# Tuning a nanobody against a MurR/RpiR family regulator

Target, a MurR/RpiR family transcriptional regulator from Azospirillum: MRNNLSAESVDRAADLLAGARRIEFYGSGNSGTVAQDIQRRFFRLGIPTVAYSDAHVYFVSALSLAPGDAVVAVSSSGGTRDMLEAVQNALSSGAAVVAITRSGSPLAQLATVSLLADVAEDFDIHSPMTSRISHLVLGDILSIAVALRKGDALRERLERHKQALSRHPREQ

Starting nanobody (VHH): EVQLVESGGGLVQAGGSLRLSCVASGITDDDYMMAWYRQPPGNERDWVATIKNELTLYADSVKGRFTVSRDNAKNTLYLQMNSLEPEDTATYYCWDLYRRIWGQGTLVTVSS

The two are predicted to dock like this:
Amino acid sequence: MRNNLSAESVDRAADLLAGARRIEFYGSGNSGTVAQDIQRRFFRLGIPTVAYSDAHVYFVSALSLAPGDAVVAVSSSGGTRDMLEAVQNALSSGAAVVAITRSGSPLAQLATVSLLADVAEDFDIHSPMTSRISHLVLGDILSIAVALRKGDALRERLERHKQALSRHPREQ
Amino acid sequence: EVQLVESGGGLVQAGGSLRLSCVASGITDDDYMMAWYRQPPGNERDWVATIKNELTLYADSVKGRFTVSRDNAKNTLYLQMNSLEPEDTATYYCWDLYRRIWGQGTLVTVSS
């Protein structure tokens, strides 16, 4: 199995998502089901999230985004017109776009950061299950990377608070 | 720390041209996605243009008149504005989509 995923891309995507004001997950058909499953992984992370699997809906939703928002776009081919238009809308609204898609696709080129899941060339790699599994794994890696960033930030705030309380000078 | 500093704003007559610059300090990345926004007096910030490598996107209101480009060696984003109109009067900001940072803005005034 060939893997074009880089640690640098995961780090950049996680930084974008951990700091996002809101994350919207887009995908159609089988990728829509994947987008919904990945979005559920984000429930406990303290970031507002929603998944849309209807292209007419996520096309319009993307127009309402703002700088500081993020989109996770899931597309096996990375070439569907509806997805590319929705991503352009998100970018024009100032939102960053993390794509989960194949390398070299129009979506991979358009997105802010791409997590690339190429399917190895053999008979089993043309099945929809292989692509779905790869995207779900990338989604899990991404959610864990975001969770670690959120946990570190919370830990650091708690440590500063404890230090400030122990060093509080007495007022006279 | 990473900062974005815009420059090149000023007063220009309608039909004129200006080139804005946005210098990114503290950044050494080869990859980038950056945008220009503008805030007309008393209004919200409007998207103007986005660039990632060779890819450029423009708002309909500026298409054909404005060109976004970047000098990777200088970490500098440019906005070439031609055929300026009074409606282009605004404070122009650069936005780094990766780092989610704004520049301080540069004022462009287009007189009729």

The site spans target helices carrying R12, L16, L91 and L110, and loops carrying P67, G94 and T112. The nanobody meets it with all three CDR loops and part of its framework. Numbering is sequential along each chain rather than by an antibody scheme, and residues belong to the nanobody unless marked as the target's.

Every structure and binding effect here is a computed estimate awaiting experimental confirmation. Each candidate is built from and compared with the working design, the best so far.

## Candidate 1

Q: Is the M33L/L97F variant expected to keep, gain or lose binding?

A: It is likely to lose a great deal. M33 in CDR1 packs against target L91 and T112, while L97 in CDR3 grazes the patch around target G94. The variant has no reliable pose. A branched leucine or rigid ring may fit poorly, but their effects cannot be separated.

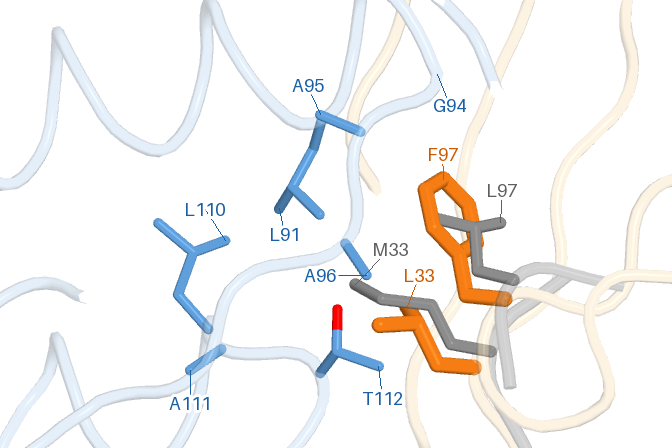
M33L and L97F near target L91, G94 and T112, with old side chains gray, new ones orange and target residues blue. In every panel, a dashed line is a polar contact in that particular model; the text follows the consensus of the predictions, so the two can differ.

## Candidate 2

Q: Is Y98N predicted to harm or help the complex?

A: To harm it severely. Y98 in CDR3 rests on target T112 and V113 and hydrogen-bonds to the backbone of the former. With asparagine, no convincing complex forms, perhaps because a short amide lacks tyrosine's reach and broad packing surface.

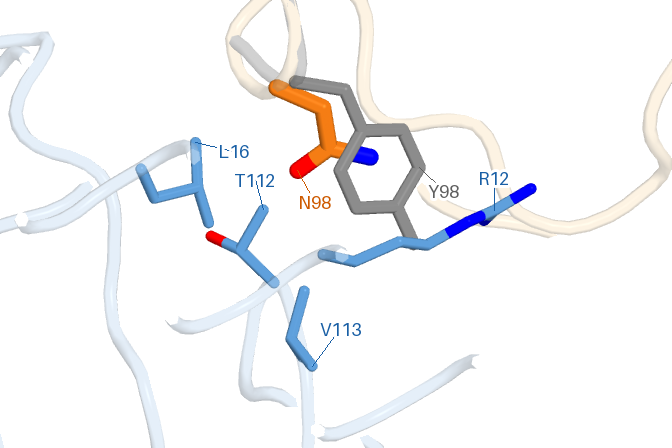
Y98N with target R12, L16, T112 and V113.

## Candidate 3

Q: Does L97M with Y98K strengthen or weaken the modelled complex?

A: It weakens it greatly. Two flexible chains replace the lightly touching L97 and the well-packed Y98, and the pose becomes uncertain. Losing the ring again is a plausible cause, though methionine may contribute.

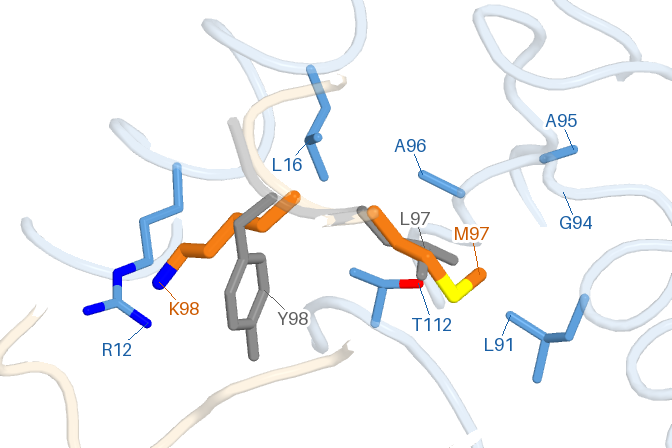
L97M and Y98K with target R12, L16, L91 and T112.

## Candidate 4

Q: Is predicted binding up, down or flat after D30S and M34Y?

A: Up. Neither CDR1 position touches the target steadily, before or after, so contacts do not explain the gain. Removing a charge and adding a ring might alter how the loop sits. Both mutations enter the working design.

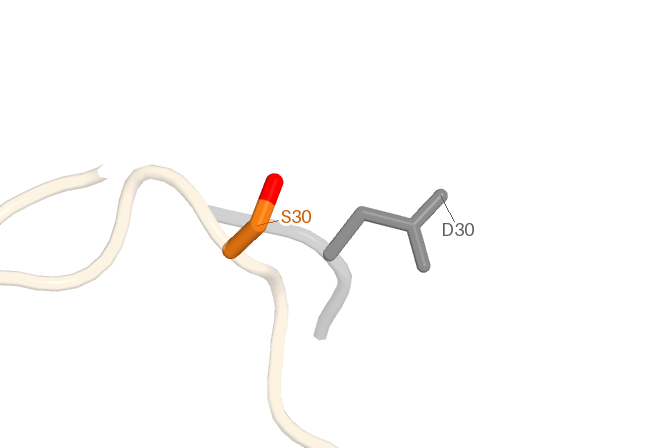
D30S, with no target residue close enough to be drawn.

## Candidate 5

Q: Does M33Q/T50L retain, exceed or fall short of the working design's predicted binding?

A: It falls short. Q33 still packs on target T112 and adds hydrogen bonds to it and to the target's L110 backbone, but loses methionine's contact with target L91. In CDR2, L50 packs on that leucine, which T50 only brushes. Framework Y37 also gains hydrogen bonds to the backbone of target L91 and S92.

The new bonds may not repay the cost of stripping water from a polar glutamine, although T50L could also be responsible.

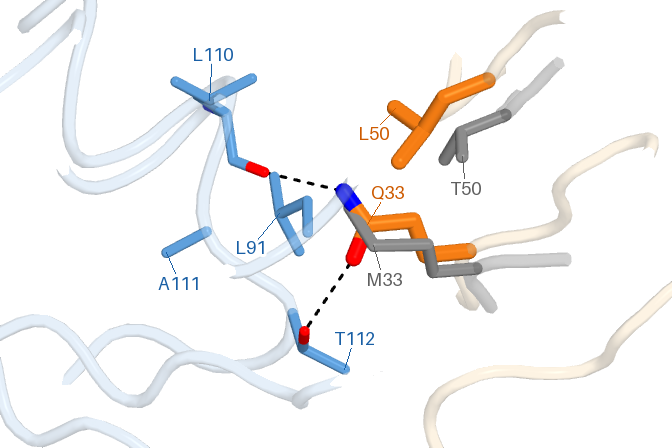
M33Q and T50L with target L91, L110 and T112.

## Candidate 6

Q: Does L97K represent an improvement in computed binding?

A: No, a large regression. L97 lightly touches target L16, G94, A95, A96 and T112, and lysine leaves no dependable pose. None of those residues is acidic, so a positive charge here probably lacks a partner.

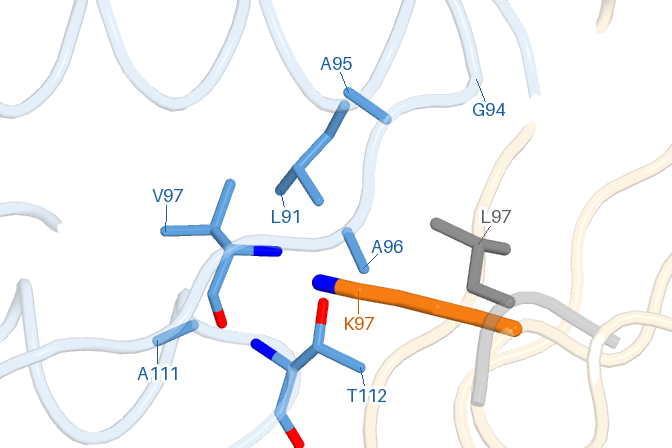
L97K with target L91, G94, A95 and A96.

## Candidate 7

Q: Should we expect K52L with L55Y to keep, gain or lose binding?

A: Expect a heavy loss. In CDR2, K52 hydrogen-bonds to the backbone of target A111, and L55 packs against target L110. The variant finds no clear placement. A leucine side chain cannot donate that bond, and tyrosine may crowd the neighboring contact.

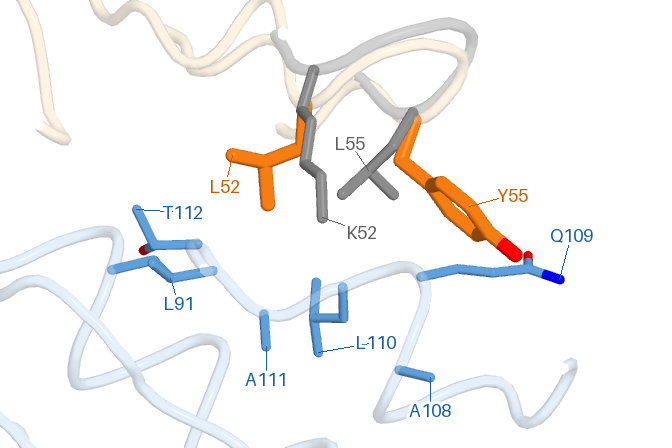
K52L and L55Y with target L110 and A111.

## Candidate 8

Q: Is D31Y with L97M harmful or helpful in the model?

A: Neither; it is roughly neutral. D31 in CDR1 now only skims target R12 and T112. Y31 packs on both and on target V113, and bonds to the target's T112 backbone. M97 settles against target L91 and G94, while Y37 gains a bond to the target's S92 backbone.

Methionine is tolerated at 97 in this pairing, but the added contacts bring no clear predicted gain. The working design stays unchanged.

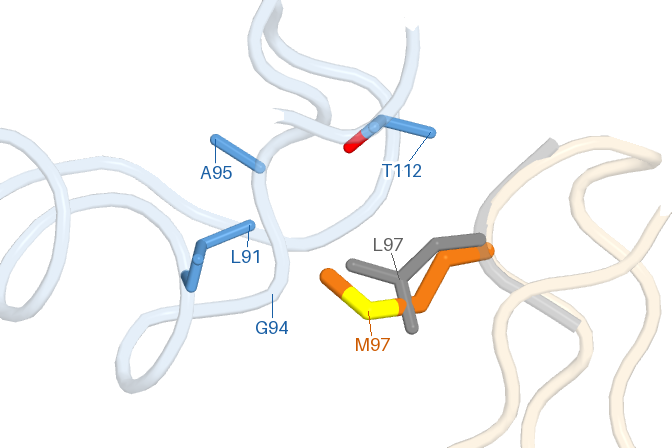
L97M with target L91, G94, A95 and T112.

## Candidate 9

Q: Are T50M and K52V predicted to strengthen or weaken the complex?

A: To weaken it sharply, leaving no trustworthy pose. Methionine adds length where T50 just reaches target L91, and valine lacks the amine that K52 offers the target's A111 backbone. Losing that bond is a reasonable suspect, but is not tested alone.

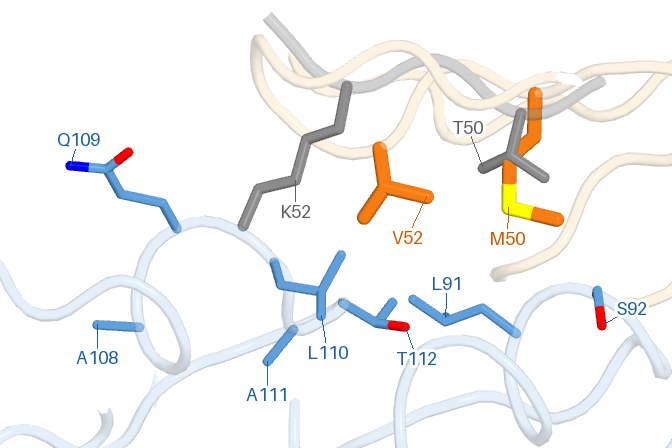
T50M and K52V with target L91 and A111.

## Candidate 10

Q: Up, down or flat: computed binding after R100Y?

A: Far down. R100 in CDR3 hydrogen-bonds to the backbone of target L16 and lies against target G19. With tyrosine, the binding arrangement is unresolved. Arginine's long, flexible chain and multiple donors probably suit exposed backbone oxygens better than a stiff ring does.

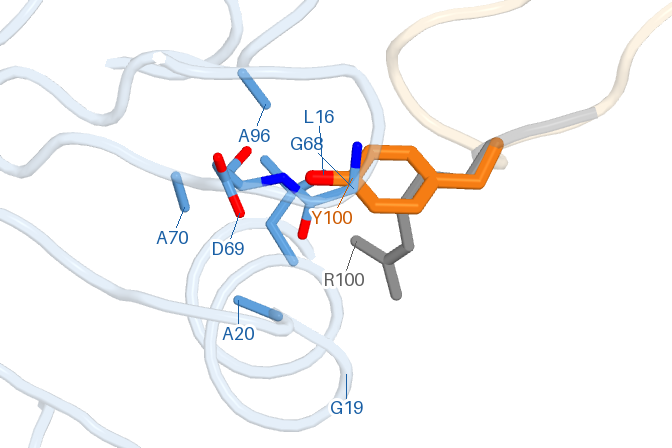
R100Y with target L16, G19 and G68.

## Candidate 11

Q: Is Y32P expected to retain, exceed or fall short of the working design's binding?

A: To exceed it. Y32 in CDR1 packs on target R12, whereas proline makes no lasting contact. Elsewhere, Y37 gains a hydrogen bond to the backbone of target S92, and R100 gains one to that of target G68 while losing its packing on target G19. Proline restricts the backbone and may hold CDR1 in a favorable shape. Y32P joins the working design.

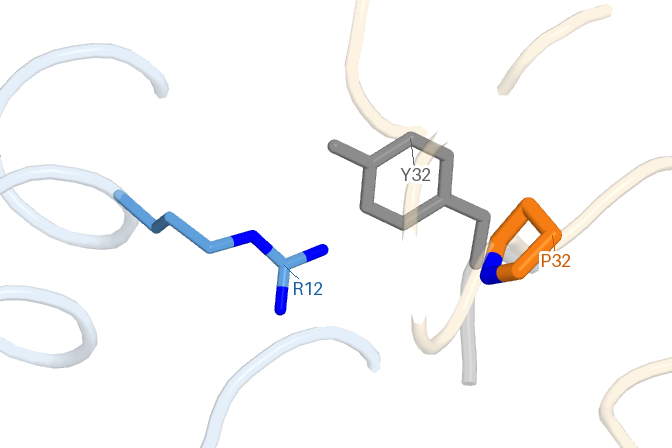
Y32P with target R12.

## Candidate 12

Q: Does M33I with K52L improve predicted binding?

A: No, it is a major regression, with no credible pose. Branched isoleucine replaces the methionine lying on target L91 and T112, and leucine removes the donor for the target's A111 backbone. Both positions have featured in earlier losses, and either could matter here.

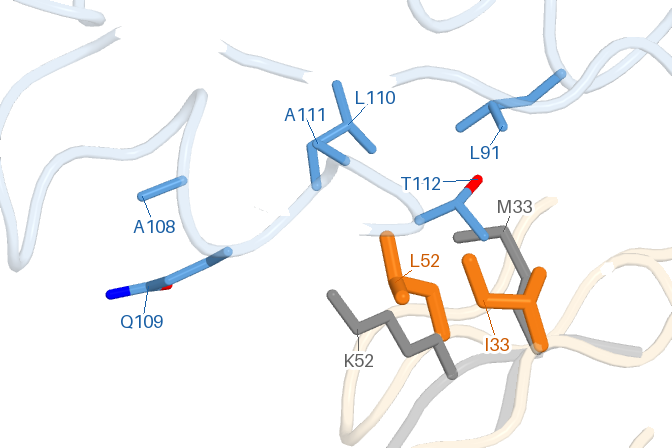
M33I and K52L with target L91, A111 and T112.

## Candidate 13

Q: Is the L97Y/R99N variant likely to keep, gain or lose binding?

A: Likely to gain. Where L97 makes only glancing contact, Y97 packs on target L91, G94, A95 and A96 and hydrogen-bonds to the target's L91 backbone. Its CDR3 neighbor at 99 has no steady contact as either residue. D29 in CDR1 gains a salt bridge to target R12, while R100 loses its bond to target G68.

Small target side chains plausibly leave room for a ring and expose backbone for its hydroxyl, though R99N may share the credit. Both mutations are carried forward.

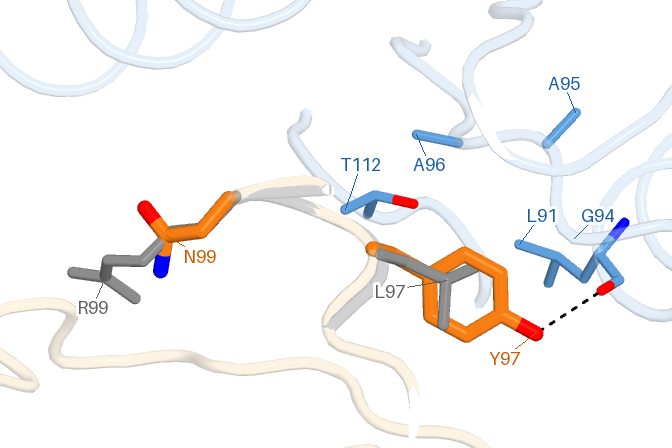
L97Y and R99N with target L91, G94, A95 and A96.

## Candidate 14

Q: Is D31S with Y98K expected to harm or help the complex?

A: To harm it. In the working design, Y98 now packs on target R12, D15 and L16 and hydrogen-bonds to the aspartate. K98 keeps the packing on target R12 and L16 but loses target D15, despite their opposite charges. S31 only grazes target R12, to which the D31 backbone bonds, and D29 comes close to the like-charged target E8. Any of these changes could contribute.

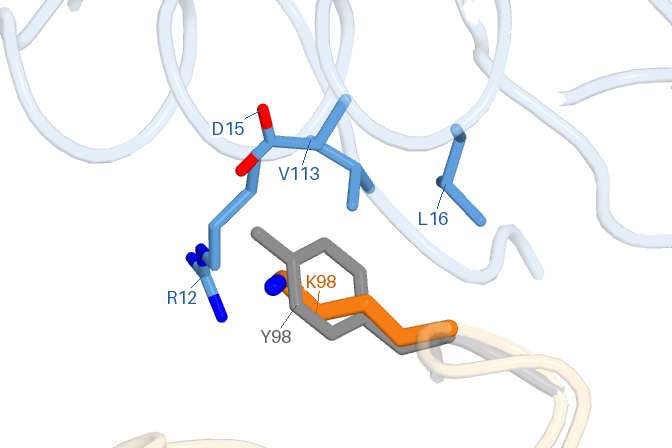
Y98K with target R12, D15, L16 and V113.

## Candidate 15

Q: Do L57P and Y98F strengthen or weaken the computed complex?

A: They weaken it. L57 in CDR2 packs on target Q88, which proline scarcely reaches. F98 keeps the ring's packing and adds target V113, but has no hydroxyl to bond with target D15. That bond may matter, although the loss at 57 prevents a firm conclusion.

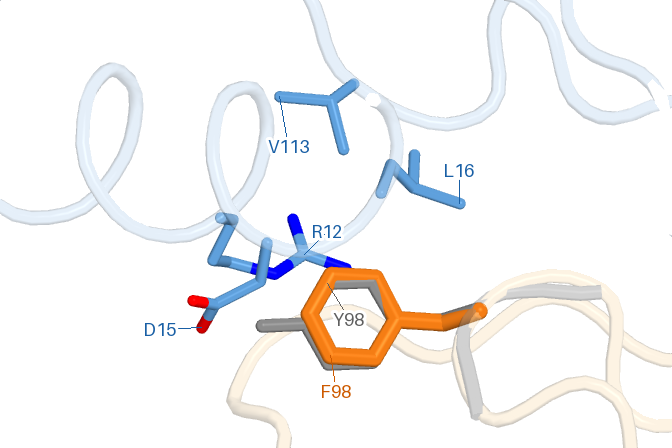
Y98F with target R12, D15, L16 and V113.

## What this target wants

The best design is candidate 13, carrying D30S, Y32P, M34Y, L97Y and R99N. It has a confidently modelled interface and is predicted to bind far better than the start.

Final nanobody: EVQLVESGGGLVQAGGSLRLSCVASGITDSDPMYAWYRQPPGNERDWVATIKNELTLYADSVKGRFTVSRDNAKNTLYLQMNSLEPEDTATYYCWDYYNRIWGQGTLVTVSS

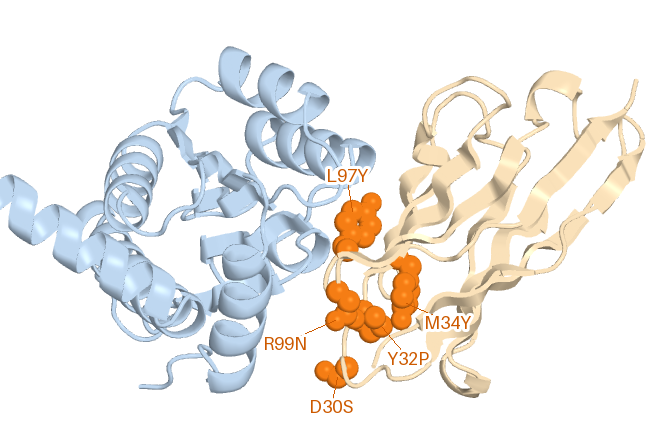
The final complex, with the target pale blue, the nanobody pale orange and side chains that differ from the start as orange spheres.

The predictions favor side chains that combine packing with hydrogen bonding, often to target backbone. In CDR3, that means tyrosine at 97 over the target's L91 and G94–A96, tyrosine at 98 beside target D15, and arginine at 100 reaching the target's L16 backbone.

They also favor keeping flexible, nonpolar M33 on target L91 and T112, the K52 donor at target A111, and L55 and L57 on target L110 and Q88, although these positions are only tested in pairs. D29 and the D31 backbone engage target R12. Y37, W47, W95 and W102, never varied, cover target P67, S92 and G94. Away from direct contact, proline is favored at 32, as is the S30/Y34 pair.

The models argue against lysine at 97, giving up tyrosine at 98 or arginine at 100, and nonpolar replacements for K52. Extra contacts alone do not guarantee better predicted binding.